Q: How does a binder grip a surface where helix meets strand, and where greasy side chains, polar groups and charges lie close together? The target is the fructose-specific IIB component of a PTS system from Bacillota, and the binder is a nanobody.

The target sequence is: MKILAVTSCPAGVAHTFMAAEAIEKAAKNAGVAIKVETQGALGIENRIGPDDIKGAAAVVLTNDIPIRERERFNSLKIFNVSSTAMIKSAPKIIEAIEEKI

The starting nanobody is: QVQLQESGGGLVQPGGSLRLSCAASGSTSSILEMGWYRQVPGKERELVATITTDGRTEFADSARGRFTISRGNAKNTVYLQMNNLKPEDTAVYYCWSSLVSFGSGETWGQGTQVTVSS

A: Burying greasy groups helps, provided any polar group stripped of water finds a new partner. Every structure and affinity change here is computed by a model, and none is measured. Numbering runs sequentially along each chain, without an antibody scheme. The starting nanobody is the first parent sequence, and the model cannot place it reliably on the target.

Q: What happens with the binder mutations Leu32→His in CDR1 and Ser101→Val in CDR3?

A: The pair is expected to reduce affinity. One site becomes more polar and the other greasier, but neither parent nor variant has a dependable placement, so contacts cannot explain the result.

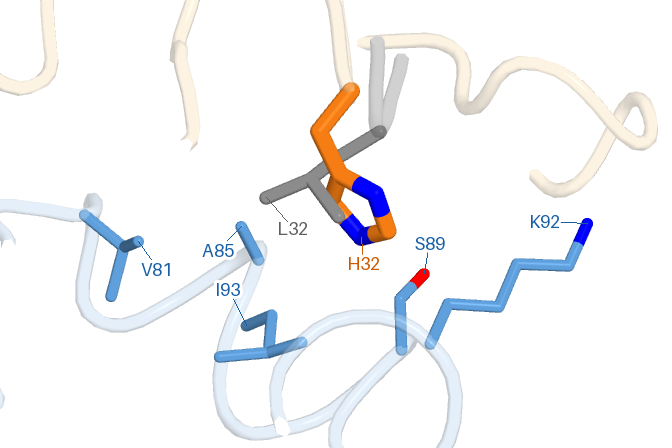
Leu32→His near target Val81, Ser89, Lys92 and Ile93, with the old side chain gray, the new one orange and target residues blue. Each close-up shows one of several predicted models, with close polar atoms joined by dashes; the description keeps to bonds found in a majority of the models.

Q: And Leu32→Arg with Ser101→Gly?

A: This variant is also expected to reduce affinity. It adds a positive charge to CDR1 and removes a side chain from CDR3. The binding geometry stays uncertain, and the two effects cannot be separated.

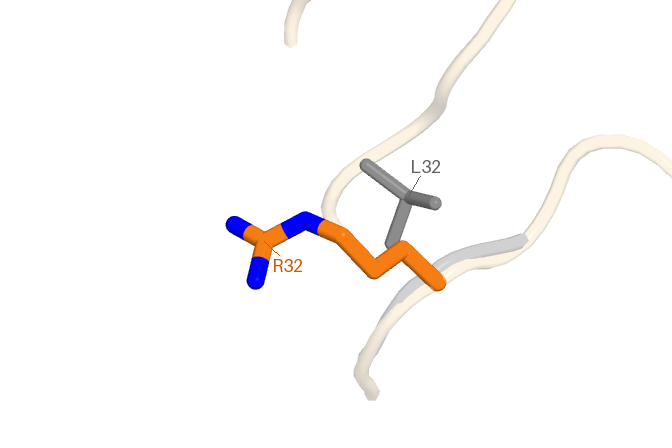
Leu32→Arg, with the old binder laid onto the new pose and no target residue close enough to draw.

Q: What about Ser29→Arg and Leu32→Phe, both in CDR1?

A: Lower affinity is expected. Phenylalanine keeps position 32 hydrophobic, but both side chains grow, and again no trustworthy complex shows which matters. The parent sequence stands.

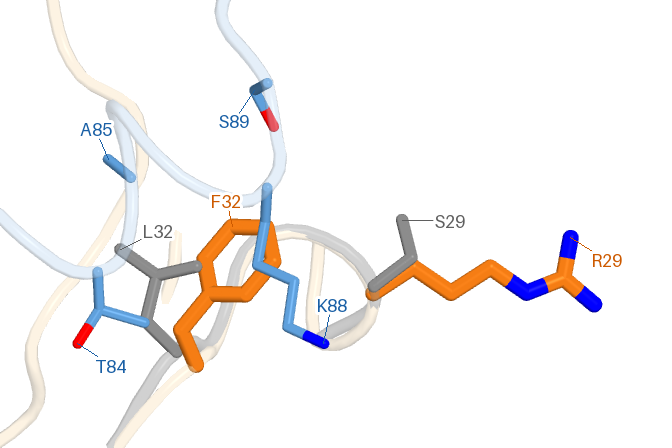
Ser29→Arg and Leu32→Phe near target Thr84, Ala85, Lys88 and Ser89, with the old binder laid onto the new pose.

Q: What does Phe102→Gly do in CDR3?

A: It is expected to enhance affinity, and this variant becomes the parent sequence. The nanobody now takes a defined position, with the Gly102 backbone hydrogen-bonded to Asn80 in a target strand. Removing the bulky ring may let the loop approach that strand.

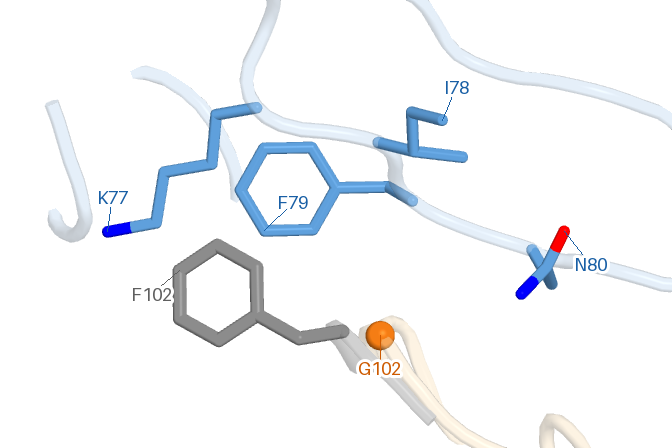
Phe102→Gly beside target Lys77, Ile78, Phe79 and Asn80.

Q: How do Leu99→Ile and Ser101→Thr fare in the same loop?

A: Together they are expected to enhance affinity greatly, and both carry forward. The contacts hardly explain it. Binder residue 99 still only grazes target Asn80 and Val81, and residue 101 keeps its backbone-to-backbone hydrogen bond with Asn80. Both new side chains are beta-branched, which favors an extended backbone and may suit pairing with a strand, but neither can be credited alone.

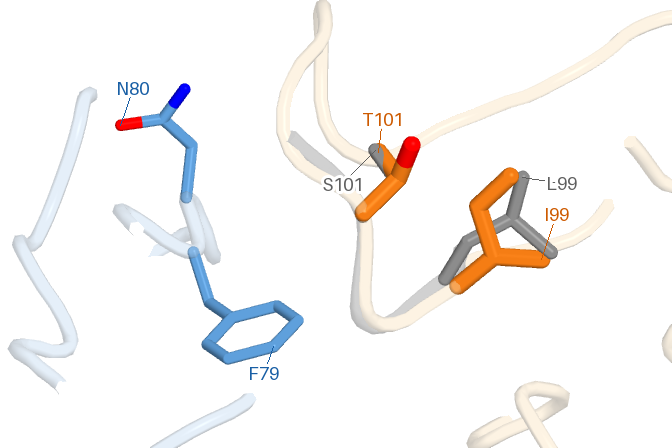
Leu99→Ile and Ser101→Thr beside target Phe79 and Asn80.

Q: What about Ser98→Ala, Ser104→Leu and Gly105→Ser?

A: A large reduction in affinity is expected. In the parent, Ser98 brushes target Ala85, the Ser104 backbone hydrogen-bonds to target Asn63, and Gly105 lightly meets Asn63 and Asn80. The variant loses its reliable placement altogether, leaving the responsible mutation unclear.

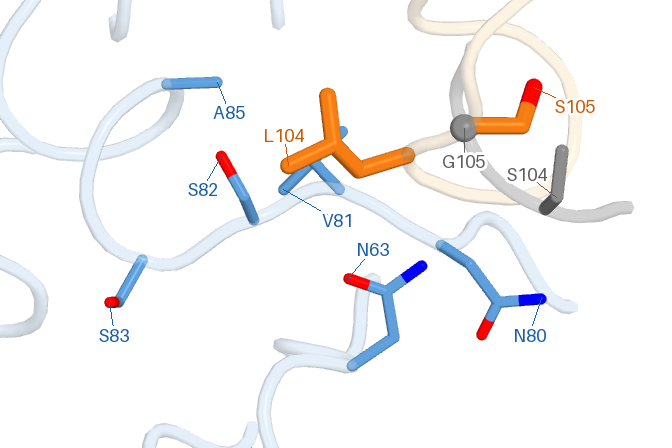
Ser104→Leu and Gly105→Ser near target Asn63, Asn80, Val81 and Ser82, with the variant laid onto the earlier pose.

Q: And Ser30→Glu, Thr101→Trp and Gly105→Gln?

A: These are expected to reduce affinity sharply. The parent's Ser30 hydrogen-bonds to target Lys100, Thr101 pairs with the Asn80 backbone, and Gly105 skims Asn63 and Asn80. Glutamate could in principle suit the lysine, while the two larger CDR3 residues might crowd the strand, but the model finds no convincing arrangement in which to check either idea.

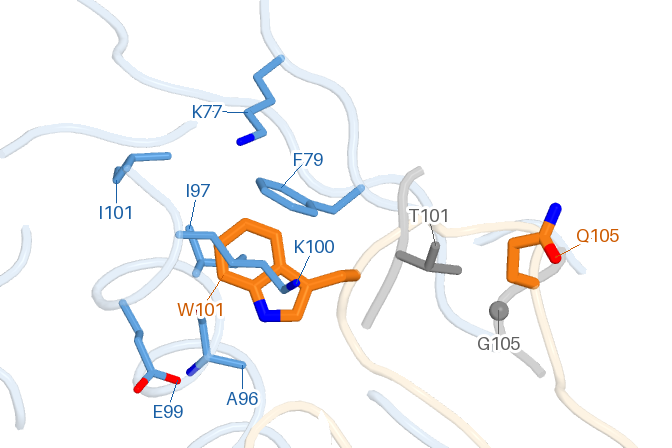
Thr101→Trp and Gly105→Gln, with the variant laid onto the earlier pose and target Lys77, Phe79, Ile97 and Lys100 among the residues drawn.

Q: What does Val100→Ile do by itself?

A: It is expected to reduce affinity, so valine stays. The binder's valine rests against target Phe79, Ile93 and Ala96, a hydrophobic patch spanning strand and helix. Isoleucine keeps Phe79 and Ile93 and trades Ala96 for Val81 and Ile97, while binder Ser29 loses a hydrogen bond to target Glu99. In this parent, the extra carbon may shift the nanobody enough to cost contacts elsewhere.

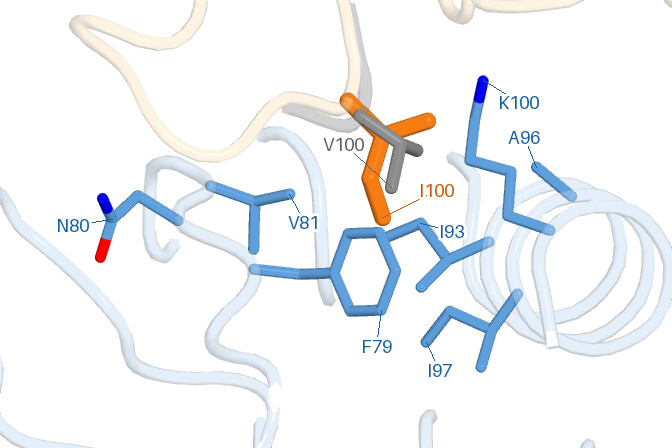
Val100→Ile among target Phe79, Val81, Ile93, Ala96 and Ile97.

Q: And Thr101→Gly alone?

A: Affinity is expected to fall steeply. The backbone hydrogen bond to target Asn80 survives, but the neighboring binder Val100 leaves Ile93 and Ala96 on the target helix and meets Val81 instead. A small side chain at 101 probably steadies the loop and helps aim its neighbor, which flexible glycine would do poorly.

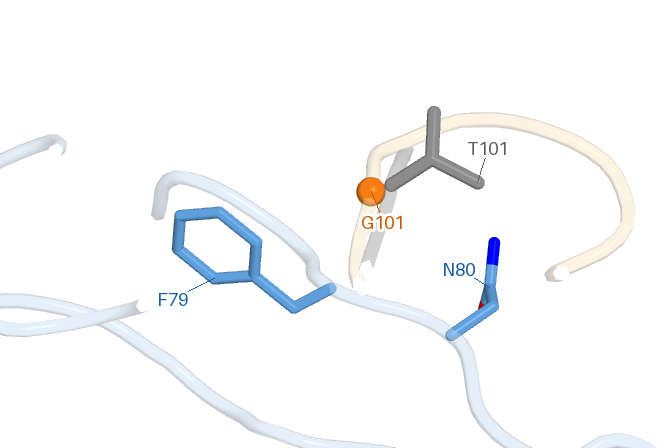
Thr101→Gly beside target Phe79 and Asn80.

Q: What about Ser104→Leu on its own?

A: This mutation is expected to reduce affinity greatly. The parent's backbone hydrogen bond to target Asn63 gives way to an uncertain placement of the whole nanobody. Leucine has the same backbone groups, so its bulk or greasiness may upset the loop's shape. It could be enough to account for the earlier triple variant that contains it.

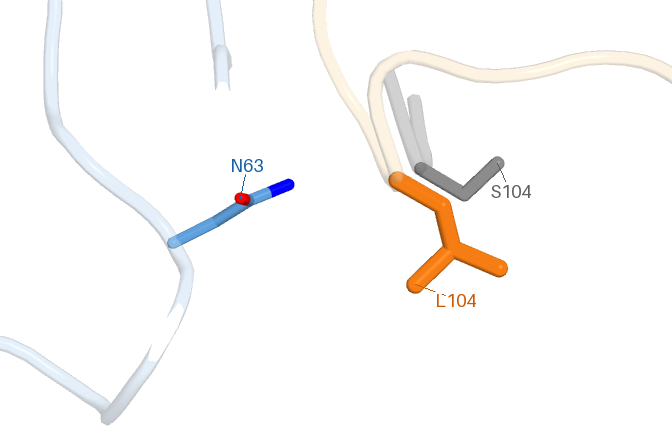
Ser104→Leu near target Asn63, with the variant laid onto the earlier pose.

Q: How does Gly105→Pro fare?

A: It is expected to enhance affinity and joins the parent sequence. Glycine only skims target Asn63 and Asn80, whereas the proline ring sits against Asn63 and Val81, and binder Val100 gains contact with Val81 too. Proline plausibly adds nonpolar surface while stiffening the loop. Binder Ser104 loses its hydrogen bond to Asn63, so that bond appears dispensable.

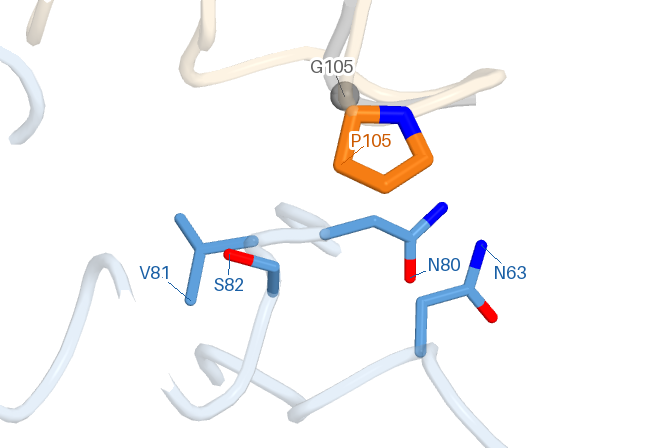
Gly105→Pro beside target Asn63, Asn80, Val81 and Ser82.

Q: What happens with Arg56→Gly in CDR2?

A: Reduced affinity is expected, so arginine remains. It hydrogen-bonds to the backbone of target Lys88, while glycine makes no lasting contact. The long side chain seems useful for reaching a backbone acceptor, even one belonging to a positively charged residue.

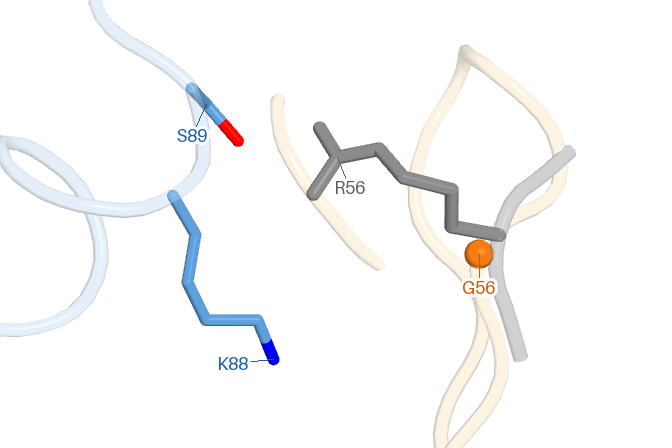
Arg56→Gly near target Lys88 and Ser89.

Q: And Val100→Ile, Thr101→Ser and Gly102→Pro together?

A: The trio is expected to enhance affinity and gives the new parent sequence. Binder residue 100 keeps target Phe79 and Val81 and exchanges Ile93 for Ile97. Residues 101 and 102 keep their backbone hydrogen bonds to Asn80, which proline can make only through its carbonyl. In CDR1, Leu32 trades packing against target Ser89 for Val81.

Isoleucine alone is expected to reduce affinity in the earlier parent, so its value may depend on its neighbors, or the other mutations may outweigh it. A proline-stiffened loop is a plausible explanation, but no variant isolates it.

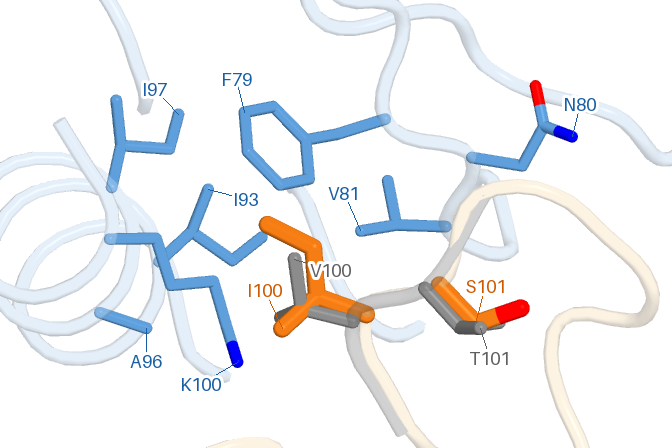
Val100→Ile and Thr101→Ser near target Phe79, Asn80, Val81, Ile93 and Ile97.

Q: What about Ser30→Arg, Ile100→Leu and Pro105→Ala?

A: They are expected to reduce affinity, and each gives something up. Arg30 replaces a hydrogen bond to target Lys100 with a like charge close by. Leu100 keeps target Phe79 and Val81 but misses Ile97, and Ala105 keeps Val81 but loses Asn63. Their shares of the loss are unknown.

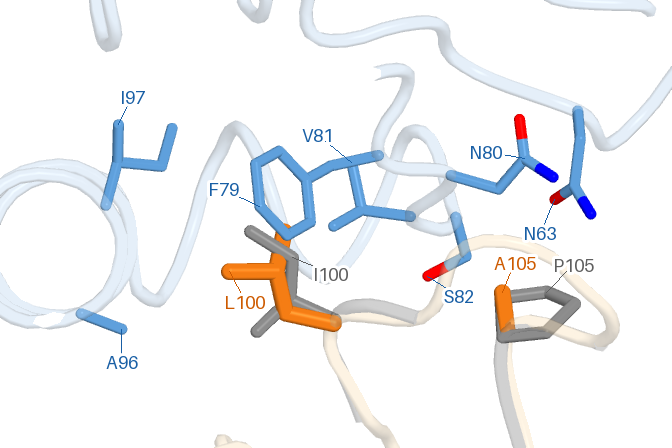
Ile100→Leu and Pro105→Ala near target Asn63, Phe79, Val81 and Ile97.

Q: And Leu32→Ser with Pro105→Ser?

A: A much lower affinity is expected. The parent's Leu32 nestles against target Val81, Lys92 and Ile93, with its backbone hydrogen-bonded to Ser89, while Pro105 lies against Asn63 and Val81. With two serines, the model cannot settle on a complex. Stripping nonpolar cover from around Val81 is a likely cause, though either mutation could dominate.

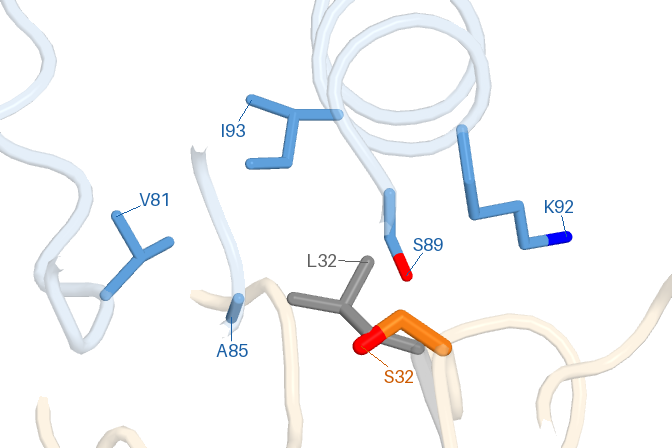
Leu32→Ser near target Val81, Ala85, Ser89, Lys92 and Ile93.

Q: What do Ser29→Asn and Glu33→Asp do in CDR1?

A: The pair is expected to reduce affinity. Ser29 only brushes the target helix, whereas Asn29 hydrogen-bonds to Lys100, and binder Thr52 gains contact with target Lys88. However, Glu33's salt bridge to Lys88 is replaced by a hydrogen bond from Asp33 to Ser89. The shorter acid may fall short of the lysine, a loss the new contacts apparently do not repay.

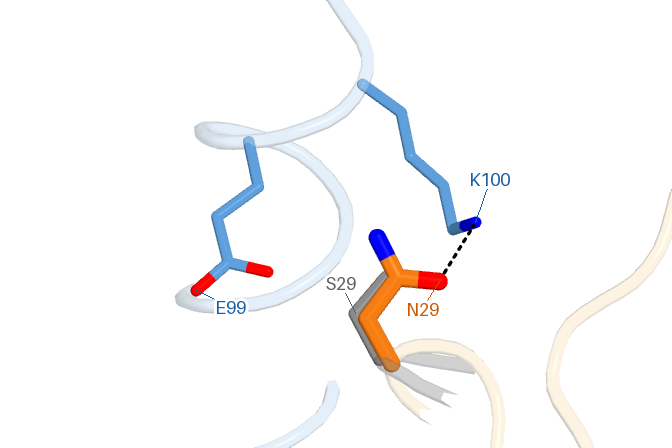
Ser29→Asn near target Glu99 and Lys100.

Q: Which design comes out best overall?

A: The parent carrying Leu99→Ile, Val100→Ile, Phe102→Pro and Gly105→Pro, with position 101 back to serine. All its mutations lie in CDR3. It has a confidently modelled interface and is expected to bind far more strongly than the start.

Its sequence is: QVQLQESGGGLVQPGGSLRLSCAASGSTSSILEMGWYRQVPGKERELVATITTDGRTEFADSARGRFTISRGNAKNTVYLQMNNLKPEDTAVYYCWSSIISPGSPETWGQGTQVTVSS

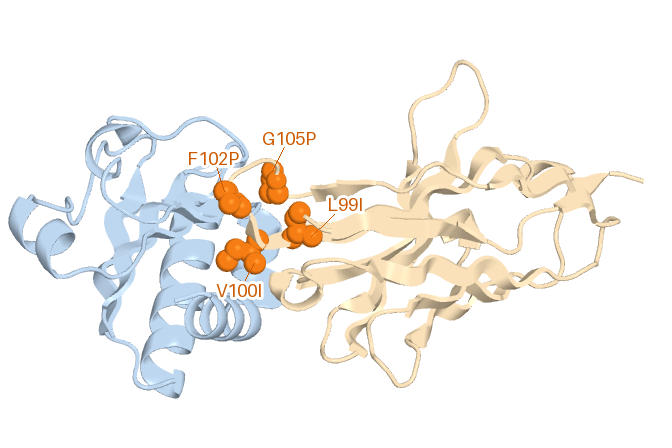
The final complex, with the target pale blue, the binder pale orange and side chains that differ from the start as orange spheres.

Q: What does this target want from a binder?

A: The predictions favor a CDR3 whose backbone, at positions 101 to 103, hydrogen-bonds to target Asn80. That goes with serine or threonine at 101, glycine or proline at 102, and serine at 104. Around those bonds they favor nonpolar packing: valine or isoleucine at 100, depending on its neighbors, against target Phe79 and the helix; proline at 105 against Asn63 and Val81; and Leu32 against Val81, Lys92 and Ile93. Isoleucine at 99 is favored too, though never tested alone.

The target's lysines are met by binder Ser30 at Lys100, Thr53 at Lys92, and Glu33 and Glu58 in salt bridges to Lys88, whose backbone bonds to Arg56.

The predictions argue against phenylalanine at 102, leucine at 104, and glycine at 56 or 101. Less certainly, since these come with other mutations, they disfavor replacing Leu32, shortening Glu33 or putting a positive charge beside target Lys100.